A proline set into a helix, with a pair of glutamates just beyond it, marks the binding site on this target, a TfoX N-terminal domain-containing protein from Actinomycetes. The binder is an antibody Fv, numbered sequentially along each chain. All structures and binding effects here are computed, not measured.

Target: MTPDDLFDAIADELASTGVTTGAMFGKRSLHAHGKAVACLKDHELAFRLGRDTPAHHDALQLPGAHLFDPSGKGRPFKDWVAVPDAHAAAWPELAETARDTA

Starting Fv: VH: QVQLVQSGAEVKKPGSSVKVSCKASGYNVVLRLLSWVRQAPGQGLEWIGGIITVLNTYNYNAKFQGRVTITVDKSTTTAYMELSSLRSEDTAVYFCARASIMFIFYAMTVWGQGTTVTVSS VL: DIQMTQSPSSLSASVGDRVTITCKASQSQGTATAWYQQKPGKAPKFLIYAASSLQSGVPDRFSGSGSGTDFTLTISSLQPEDFATYFCQQNENGIITFGQGTKLEIK

Predicted complex (target, then binder):
Amino acid sequence: MTPDDLFDAIADELASTGVTTGAMFGKRSLHAHGKAVACLKDHELAFRLGRDTPAHHDALQLPGAHLFDPSGKGRPFKDWVAVPDAHAAAWPELAETARDTA
Amino acid sequence: QVQLVQSGAEVKKPGSSVKVSCKASGYNVVLRLLSWVRQAPGQGLEWIGGIITVLNTYNYNAKFQGRVTITVDKSTTTAYMELSSLRSEDTAVYFCARASIMFIFYAMTVWGQGTTVTVSS
Amino acid sequence: DIQMTQSPSSLSASVGDRVTITCKASQSQGTATAWYQQKPGKAPKFLIYAASSLQSGVPDRFSGSGSGTDFTLTISSLQPEDFATYFCQQNENGIITFGQGTKLEIK
């Protein structure tokens, strides 16, 4: 499955819970309670987990995960963790957590 | 938070099938990743199989391959485990559990109450 | 398949004791091990993931350690509610195996 296919599958799974799709920085995003909670960039899905939460800390331990830097210019969003599609099996759990954090 | 509620106890004859349901309930809950585990009287835990719903990926313990089918109804947030060709040694309590796959652990963080299946003549 | 062997299979102890339960994997696991507590007639309760990380709401008298093939669950000062059966668990590529269990009984 491509990253876009996985994004669509996650959005479909969470749609019954009020999660919607939208755009953030020209990229596809998931929204909960009117706020963006996930953003698809290239081969990574980034999640708004909140700095200083267990989920944020645990997500950063995944190989290749890092703070989300949508511009690529060294100005990362400290509350957001970008997770490579190598860990796509974890994306549904992270999306649910991000929804609940909003 | 999340609760898993299973169908009631069943008494079955050898050679028949049983289908156990597991409904996830709670505010904004989805199934995500679900496993089935059984425990025969006085025995330990035995993993049967599981599903990652968004990936439509099923894993089965080879011991049960060919006799077990795990299915999901997303519209009702309910998973099912059907075990066929029942034998007396299939007498057990059957649990569903919602798992986390963060850090490759597949830890079963939420468990259903269990469903007793008795196979006897 | 990876096998998990727990020791001891049963243990008799008193309130206030420090107890240690071990789990040995037939092959190296890194830290891909979890621990569960189960009381009679109840579903298992998740305690520890990643060999040493405590689940939220688990009392800090519980601790886990280990990597590779040898893993340990320790209860630093037993309480009456800790008498139960304990299971370790490993995961190999989505295939899950439990240890045979350790029954912890009141002396």
């Amino acid at each position: 499955m491509t990253p876009d296919d996985l994004f669509d599958a996650i959005a479909d799974e969470l749609a019954s819970t009020g999660v919607t799709t939208g755009a953030m920085f020209g990229k596809r995003s998931l929204h909960a309670h009117g706020k963006a909670v996930a953003c698809l960039k290239d081969h990574e899905l980034a999640f708004r987990l909140g700095r200083d939460t267990p989920a944020h800390h645990d997500a950063l331990q995944l190989p290749g995960a890092h703070l989300f830097d949508p511009s690529g210019k060294g100005r990362p969003f400290k509350d957001w963790v970008a997770v490579p599609d190598a860990h796509a099996a974890a994306w549904p759990e992270l999306a649910e957590t991000a929804r609940d954090t909003a | 938070q999340v609760q898993l509620v299973q169908s009631g106890a069943e008494v079955k004859k050898p050679g028949s099938s049983v289908k156990v349901s597991c409904k996830a309930s709670g505010y904004n809950v989805v199934l995500r990743l679900l496993s089935w585990v059984r425990q025969a009287p006085g025995q330990g835990l035995e993993w049967i199989g599981g599903i990652i719903t968004v990936l439509n990926t099923y894993n089965y313990n080879a011991k049960f391959q060919g006799r077990v089918t795990i299915t999901v109804d997303k519209s009702t947030t309910t998973a099912y485990m059907e075990l066929s060709s029942l034998r007396s040694e299939d007498t057990a309590v059957y649990f569903c559990a919602r798992a986390s796959i963060m850090f490759i652990f597949y830890a079963m963080t939420v468990w259903g109450q269990g469903t007793t299946v008795t196979v006897s003549s | 398949d990876i096998q998990m062997t727990q020791s001891p299979s049963s243990l008799s102890a008193s309130v206030g004791d420090r107890v240690t339960i071990t789990c040995k994997a037939s092959q190296s696991q890194g830290t891909a091990t979890a621990w569960y507590q189960q009381k009679p007639g109840k579903a298992p309760k998740f305690l520890i993931y990643a060999a040493s990380s405590l689940q939220s709401g688990v009392p800090d008298r519980f601790s886990g350690s280990g990597s590779g093939t040898d893993f340990t669950l320790t209860i630093s000062s037993l309480q009456p509610e800790d008498f139960a059966t304990y299971f370790c668990q490993q995961n190999e590529n989505g295939i899950i195996t439990f240890g045979q269990g350790t029954k912890l009984e009141i002396k």

The starting Fv, our first template, meets target P92, E93, E96 and their surroundings through its heavy-chain loops.

## Mutant 1: L55V/I101L

The heavy-chain L55V/I101L mutant is predicted to associate as readily as the template. Shortened to valine, position 55 trades target A89 for M1, while L101 keeps isoleucine's contacts with target A89, A90 and E93. Neither mutation is kept.

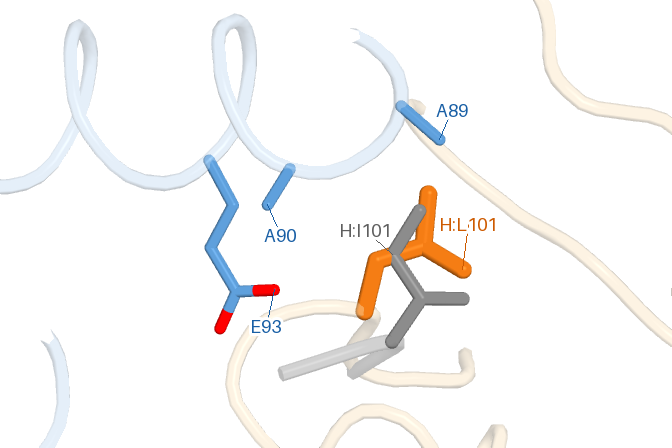
Heavy-chain I101L, with the old side chain gray, the new one orange and target A89, A90 and E93 blue. Dashes in these pictures mark polar contacts in a single prediction; the description keeps to bonds found in a majority of the models.

## Mutant 2: L31M

Built into the template, heavy-chain L31M preserves predicted binding. Leucine and methionine alike only graze target E13 from this CDR-H1 position, and the template stays.

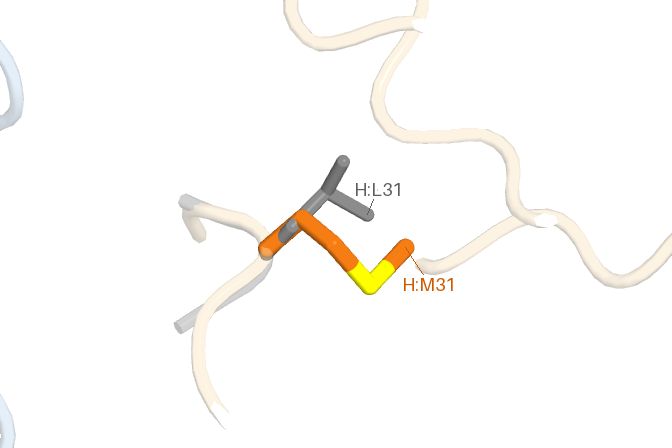
Heavy-chain L31M, with no target residue near enough to draw.

## Mutant 3: R32K/Y49R

Heavy-chain R32K with light-chain Y49R has no appreciable effect on modelled binding. Lysine loses contact with target E93 but maintains the salt bridge to E96, so either cation seems to serve. The light-chain framework mutation removes only a glancing contact with target D58. Neither carries forward.

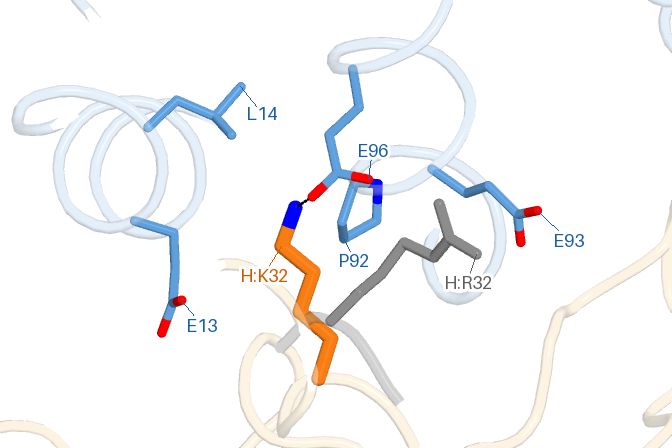
Heavy-chain R32K among target E13, L14, P92, E93 and E96.

## Mutant 4: V29T/F103K

In predicted binding, heavy-chain V29T/F103K is severely impaired. In the template, V29 brushes target T17 and F103 rests against target D58. The mutant cannot be placed reliably, so its contacts offer no explanation, and either mutation could be responsible.

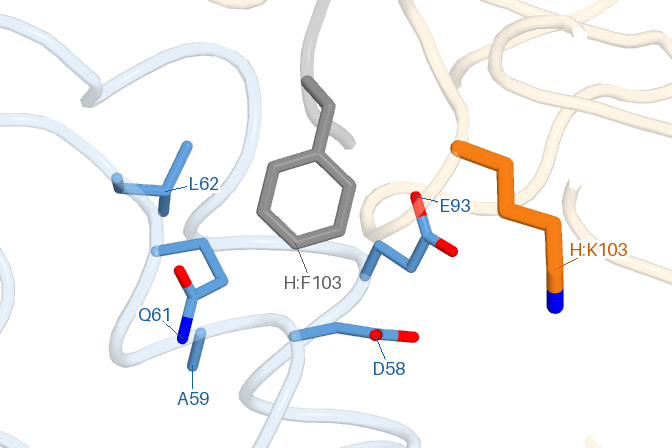
Heavy-chain F103K overlaid on the template's pose, near target D58, Q61 and L62.

## Mutant 5: L55R

Against the template, heavy-chain L55R computes as weaker. Leucine lies against target A89, and the mutant's pose is uncertain. Since valine is tolerated in mutant 1, this spot probably prefers a nonpolar side chain to a long, charged one.

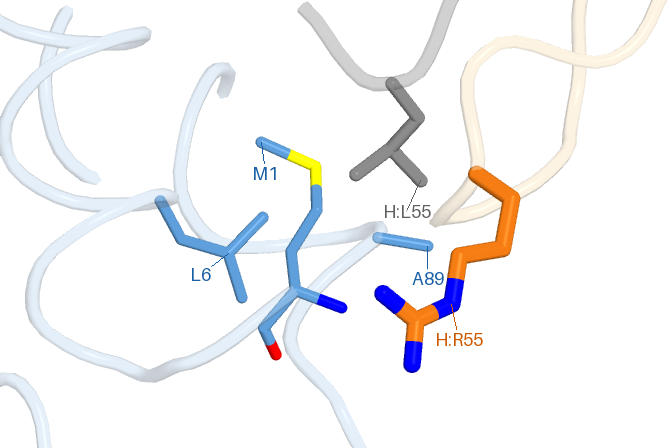
Heavy-chain L55R overlaid on the template's pose, near target M1, L6 and A89.

## Mutant 6: N28Y

The heavy-chain N28Y mutant is expected to bind about as readily as the template. Tyrosine still leans on target T17 but gives up the packing and backbone hydrogen bond with target R99, which appear dispensable. Asparagine stays.

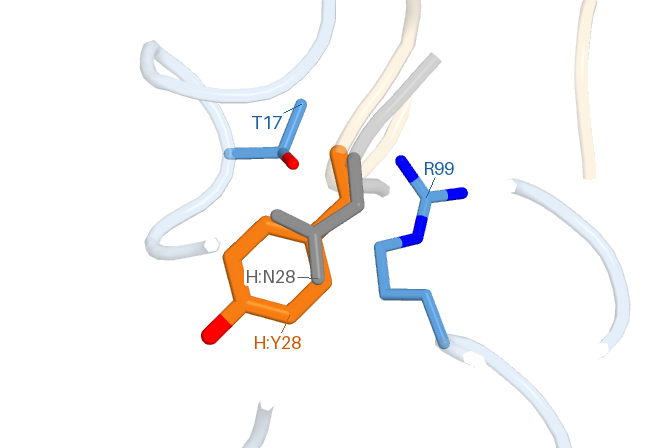
Heavy-chain N28Y beside target T17 and R99.

## Mutant 7: R98H

Introducing heavy-chain R98H leaves predicted binding intact. Its salt bridge to target E96 disappears, and CDR-H1 loses a hydrogen bond to target R99 and packing against L14. A new bridge from heavy-chain R32 to target E13 may compensate. The template stands.

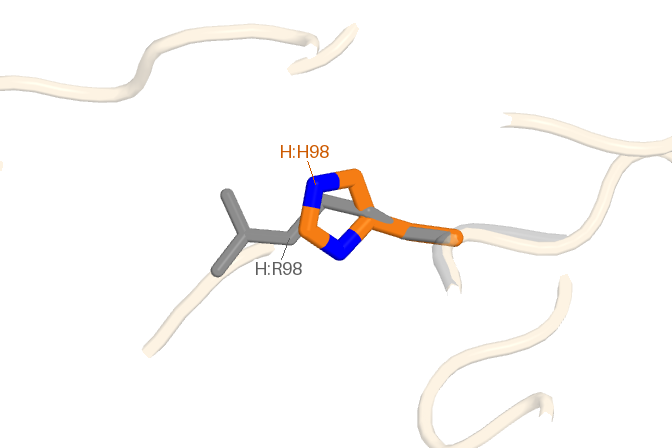
Heavy-chain R98H, with the template overlaid on the new pose and no target residue within range.

## Mutant 8: I101L

Alone, heavy-chain I101L makes no real difference to computed binding. Leucine loses target A90 but retains A89 and the backbone hydrogen bond to E93. The isomers look interchangeable, and isoleucine remains.

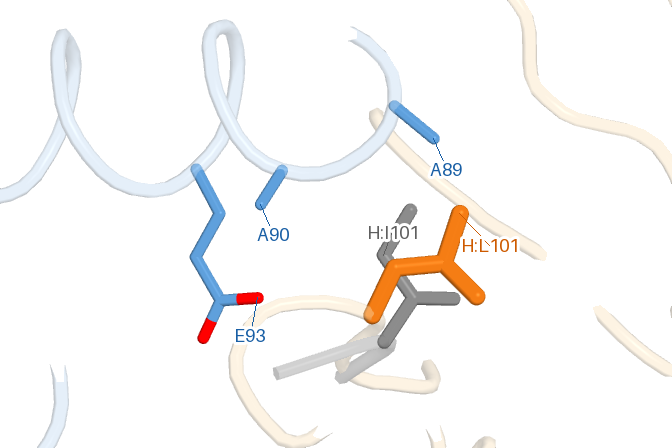
Heavy-chain I101L beside target A89, A90 and E93.

## Mutant 9: I101Y/A107V

Predicted binding is greatly improved by heavy-chain I101Y/A107V, which becomes the template. Tyrosine keeps isoleucine's contacts with target A89, A90 and E93, reaches L62 and hydrogen-bonds to H87. A ring tipped with a hydroxyl suits such a nonpolar patch with a polar edge.

The pose also shifts. Heavy-chain L31 settles against target E13 and P92, and heavy-chain I104 against target L62, while CDR-H1 loses its packing with target L14 and T17 and its hydrogen bond to R99. Position 107 makes no lasting contact before or after, but could reshape CDR-H3, so the credit belongs to the pair.

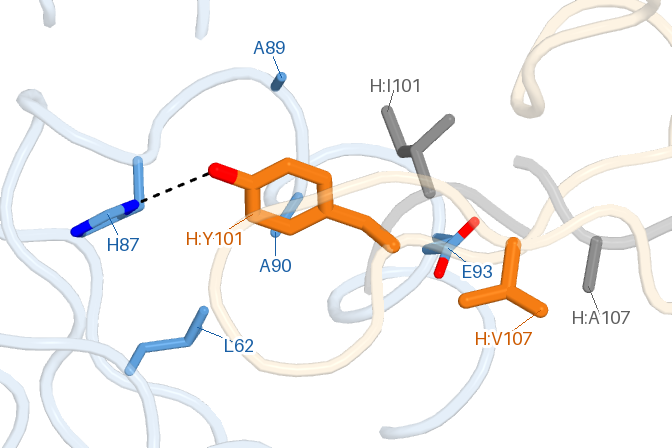
Heavy-chain I101Y/A107V with target L62, H87, A89, A90 and E93.

## Mutant 10: V54K

Heavy-chain V54K binds far more weakly than the template in the prediction. Valine nestles among target A9, E13 and P92, whereas lysine merely skims M1, and heavy-chain L31 and I104 lose packing too. The space seems to need something compact and nonpolar, despite the nearby acid.

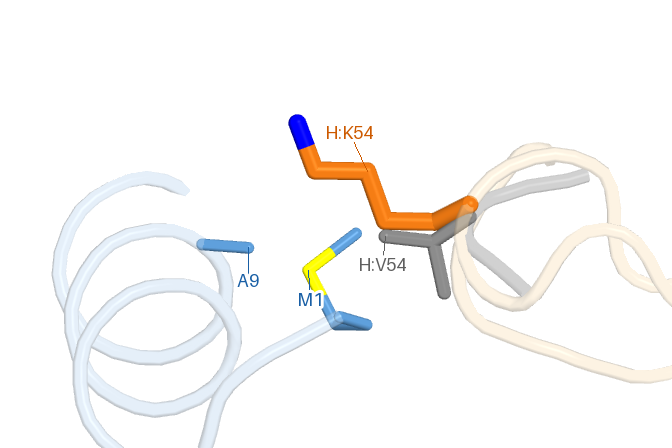
Heavy-chain V54K near target M1 and A9, with the template overlaid on the new pose.

## Mutant 11: L31F

The heavy-chain L31F mutant is predicted to associate less readily than the template. Leucine fits between target E13, P92 and E96, but phenylalanine finds no stable contact, and heavy-chain I104 leaves target L62. The rigid ring is probably too bulky.

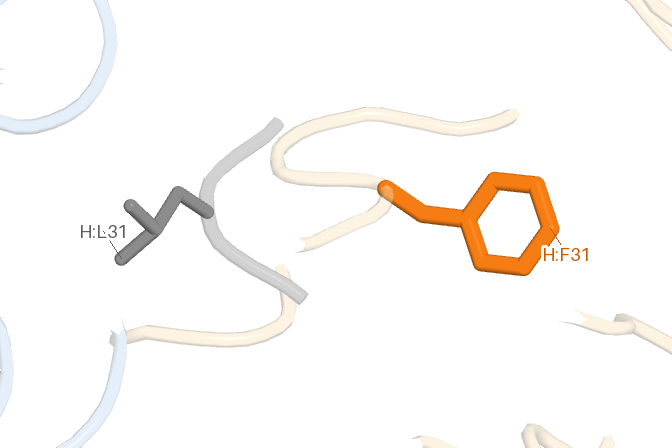
Heavy-chain L31F, with the template overlaid on the new pose and no target residue close enough to show.

## Mutant 12: V30R

Placed in the template, heavy-chain V30R tightens modelled binding and is carried forward. Valine simply touches target E13, while arginine adds a salt bridge to it. That charge pairing apparently outweighs the lost contact between heavy-chain I104 and target L62.

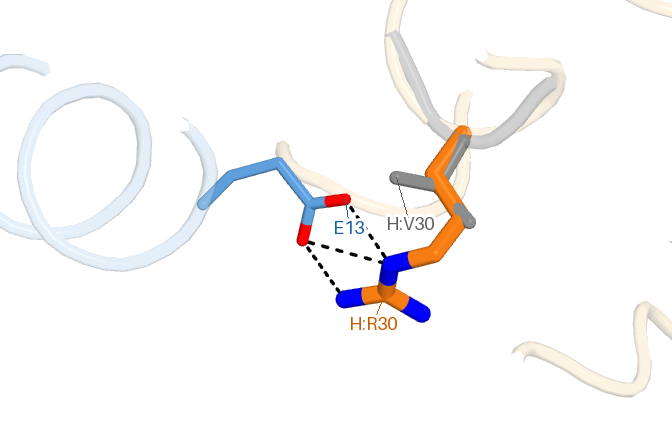
Heavy-chain V30R beside target E13.

## Mutant 13: N28L/Y106R

Heavy-chain N28L/Y106R sharply weakens predicted binding. Leucine cannot reproduce asparagine's hydrogen bond to target E13 and lies against T17 instead, while position 106 loses its faint touch on target A89. The pose shifts, and heavy-chain V54 also parts from target E13. Neither mutation is tested alone, so the blame cannot be divided.

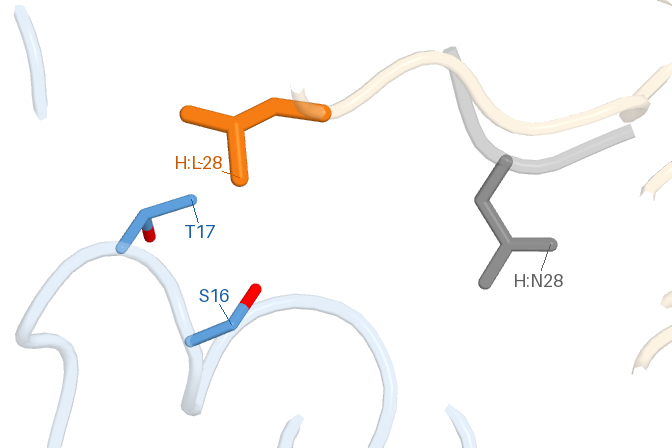
Heavy-chain N28L near target S16 and T17, with the template overlaid on the new pose.

## Mutant 14: L31M

Computed binding is improved by heavy-chain L31M, giving a new template. Methionine holds leucine's contacts with target E13, P92 and E96 and extends to L14. The same mutation is neutral in mutant 2, probably because position 31 only sits snugly against the target after the shift in mutant 9.

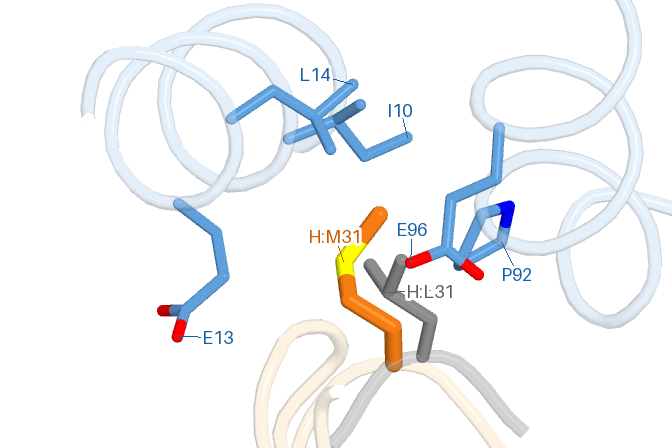
Heavy-chain L31M among target I10, E13, L14, P92 and E96.

## Mutant 15: R30K

Heavy-chain R30K and the template are predicted to be equivalent. Lysine reproduces both the packing and the salt bridge with target E13, suggesting that positive charge is what counts. Arginine stays.

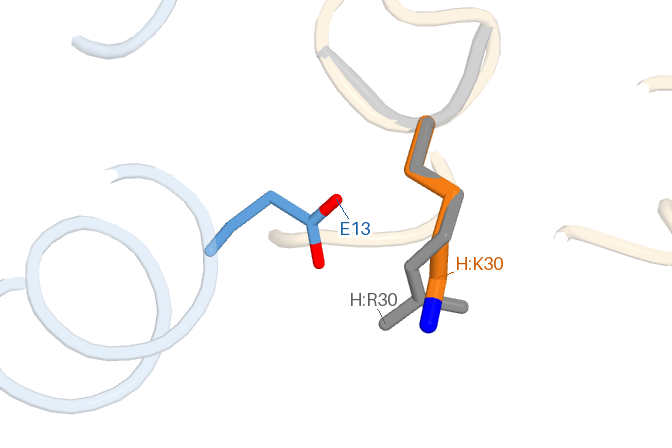
Heavy-chain R30K beside target E13.

## Mutant 16: I52M/S100H

The heavy-chain I52M/S100H mutant is expected to associate as readily as the template. Position 52 remains peripheral, grazing target A89 and now P92. Histidine hydrogen-bonds to target E93 as serine does and adds packing, but heavy-chain Y101 loses its backbone bond to that glutamate, perhaps an even trade. Neither mutation is kept.

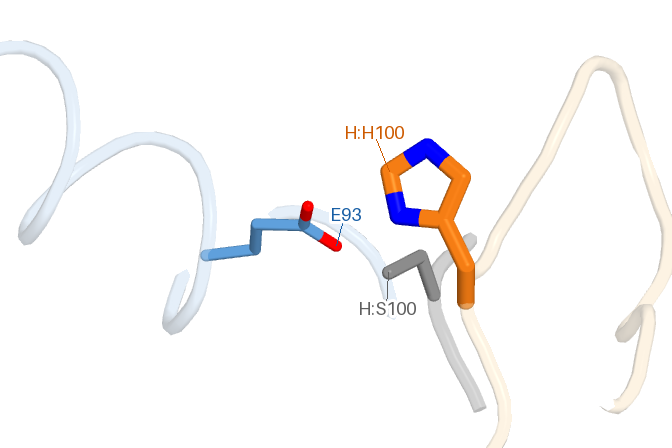
Heavy-chain S100H beside target E93.

## Mutant 17: M31A

In the template, heavy-chain M31A greatly loosens predicted binding. Methionine spans target E13, L14, P92 and E96, whereas alanine scarcely reaches E13. Heavy-chain R30 also loses its salt bridge, and R32 and V54 some packing, so filling this space seems to steady the neighbours.

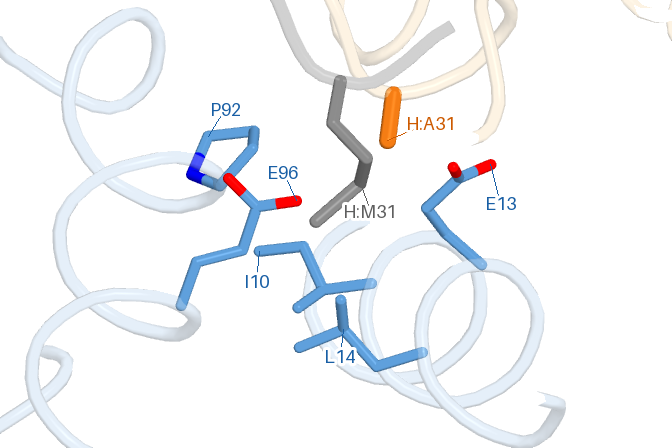
Heavy-chain M31A among target I10, E13, L14, P92 and E96.

## What the target wants

The best design is mutant 14, carrying heavy-chain V30R/L31M/I101Y/A107V. It is predicted to bind far better than the starting Fv, with a confidently modelled interface.

Final Fv: VH: QVQLVQSGAEVKKPGSSVKVSCKASGYNVRMRLLSWVRQAPGQGLEWIGGIITVLNTYNYNAKFQGRVTITVDKSTTTAYMELSSLRSEDTAVYFCARASYMFIFYVMTVWGQGTTVTVSS VL: DIQMTQSPSSLSASVGDRVTITCKASQSQGTATAWYQQKPGKAPKFLIYAASSLQSGVPDRFSGSGSGTDFTLTISSLQPEDFATYFCQQNENGIITFGQGTKLEIK

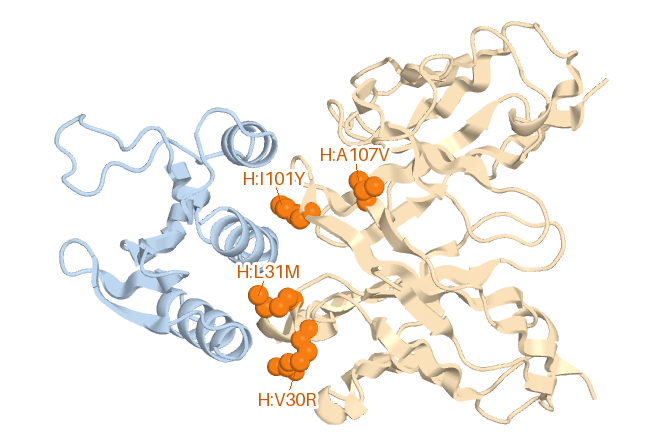
The final complex, with the target pale blue, the binder pale orange and heavy-chain V30R/L31M/I101Y/A107V as orange spheres.

The predictions favor nonpolar packing around target P92, bordered by partners for the glutamates. Heavy-chain M31 supplies a long, flexible side chain between the helices, with compact V54 and nonpolar L55 alongside. Target E13 takes arginine or lysine at heavy-chain 30, a hydrogen bond from heavy-chain N28 and a salt bridge from heavy-chain framework K74. Target E96 pairs with a cation at heavy-chain 32, and target E93 hydrogen-bonds to heavy-chain S100 and the Y101 backbone. That tyrosine, favored together with heavy-chain V107, extends the interface to target L62 and H87.

Acidic as the site is, the predictions do not reward positive charge everywhere. They argue against lysine at heavy-chain 54, arginine at 55, and either phenylalanine or alanine at 31, as well as the heavy-chain pairs V29T/F103K and N28L/Y106R.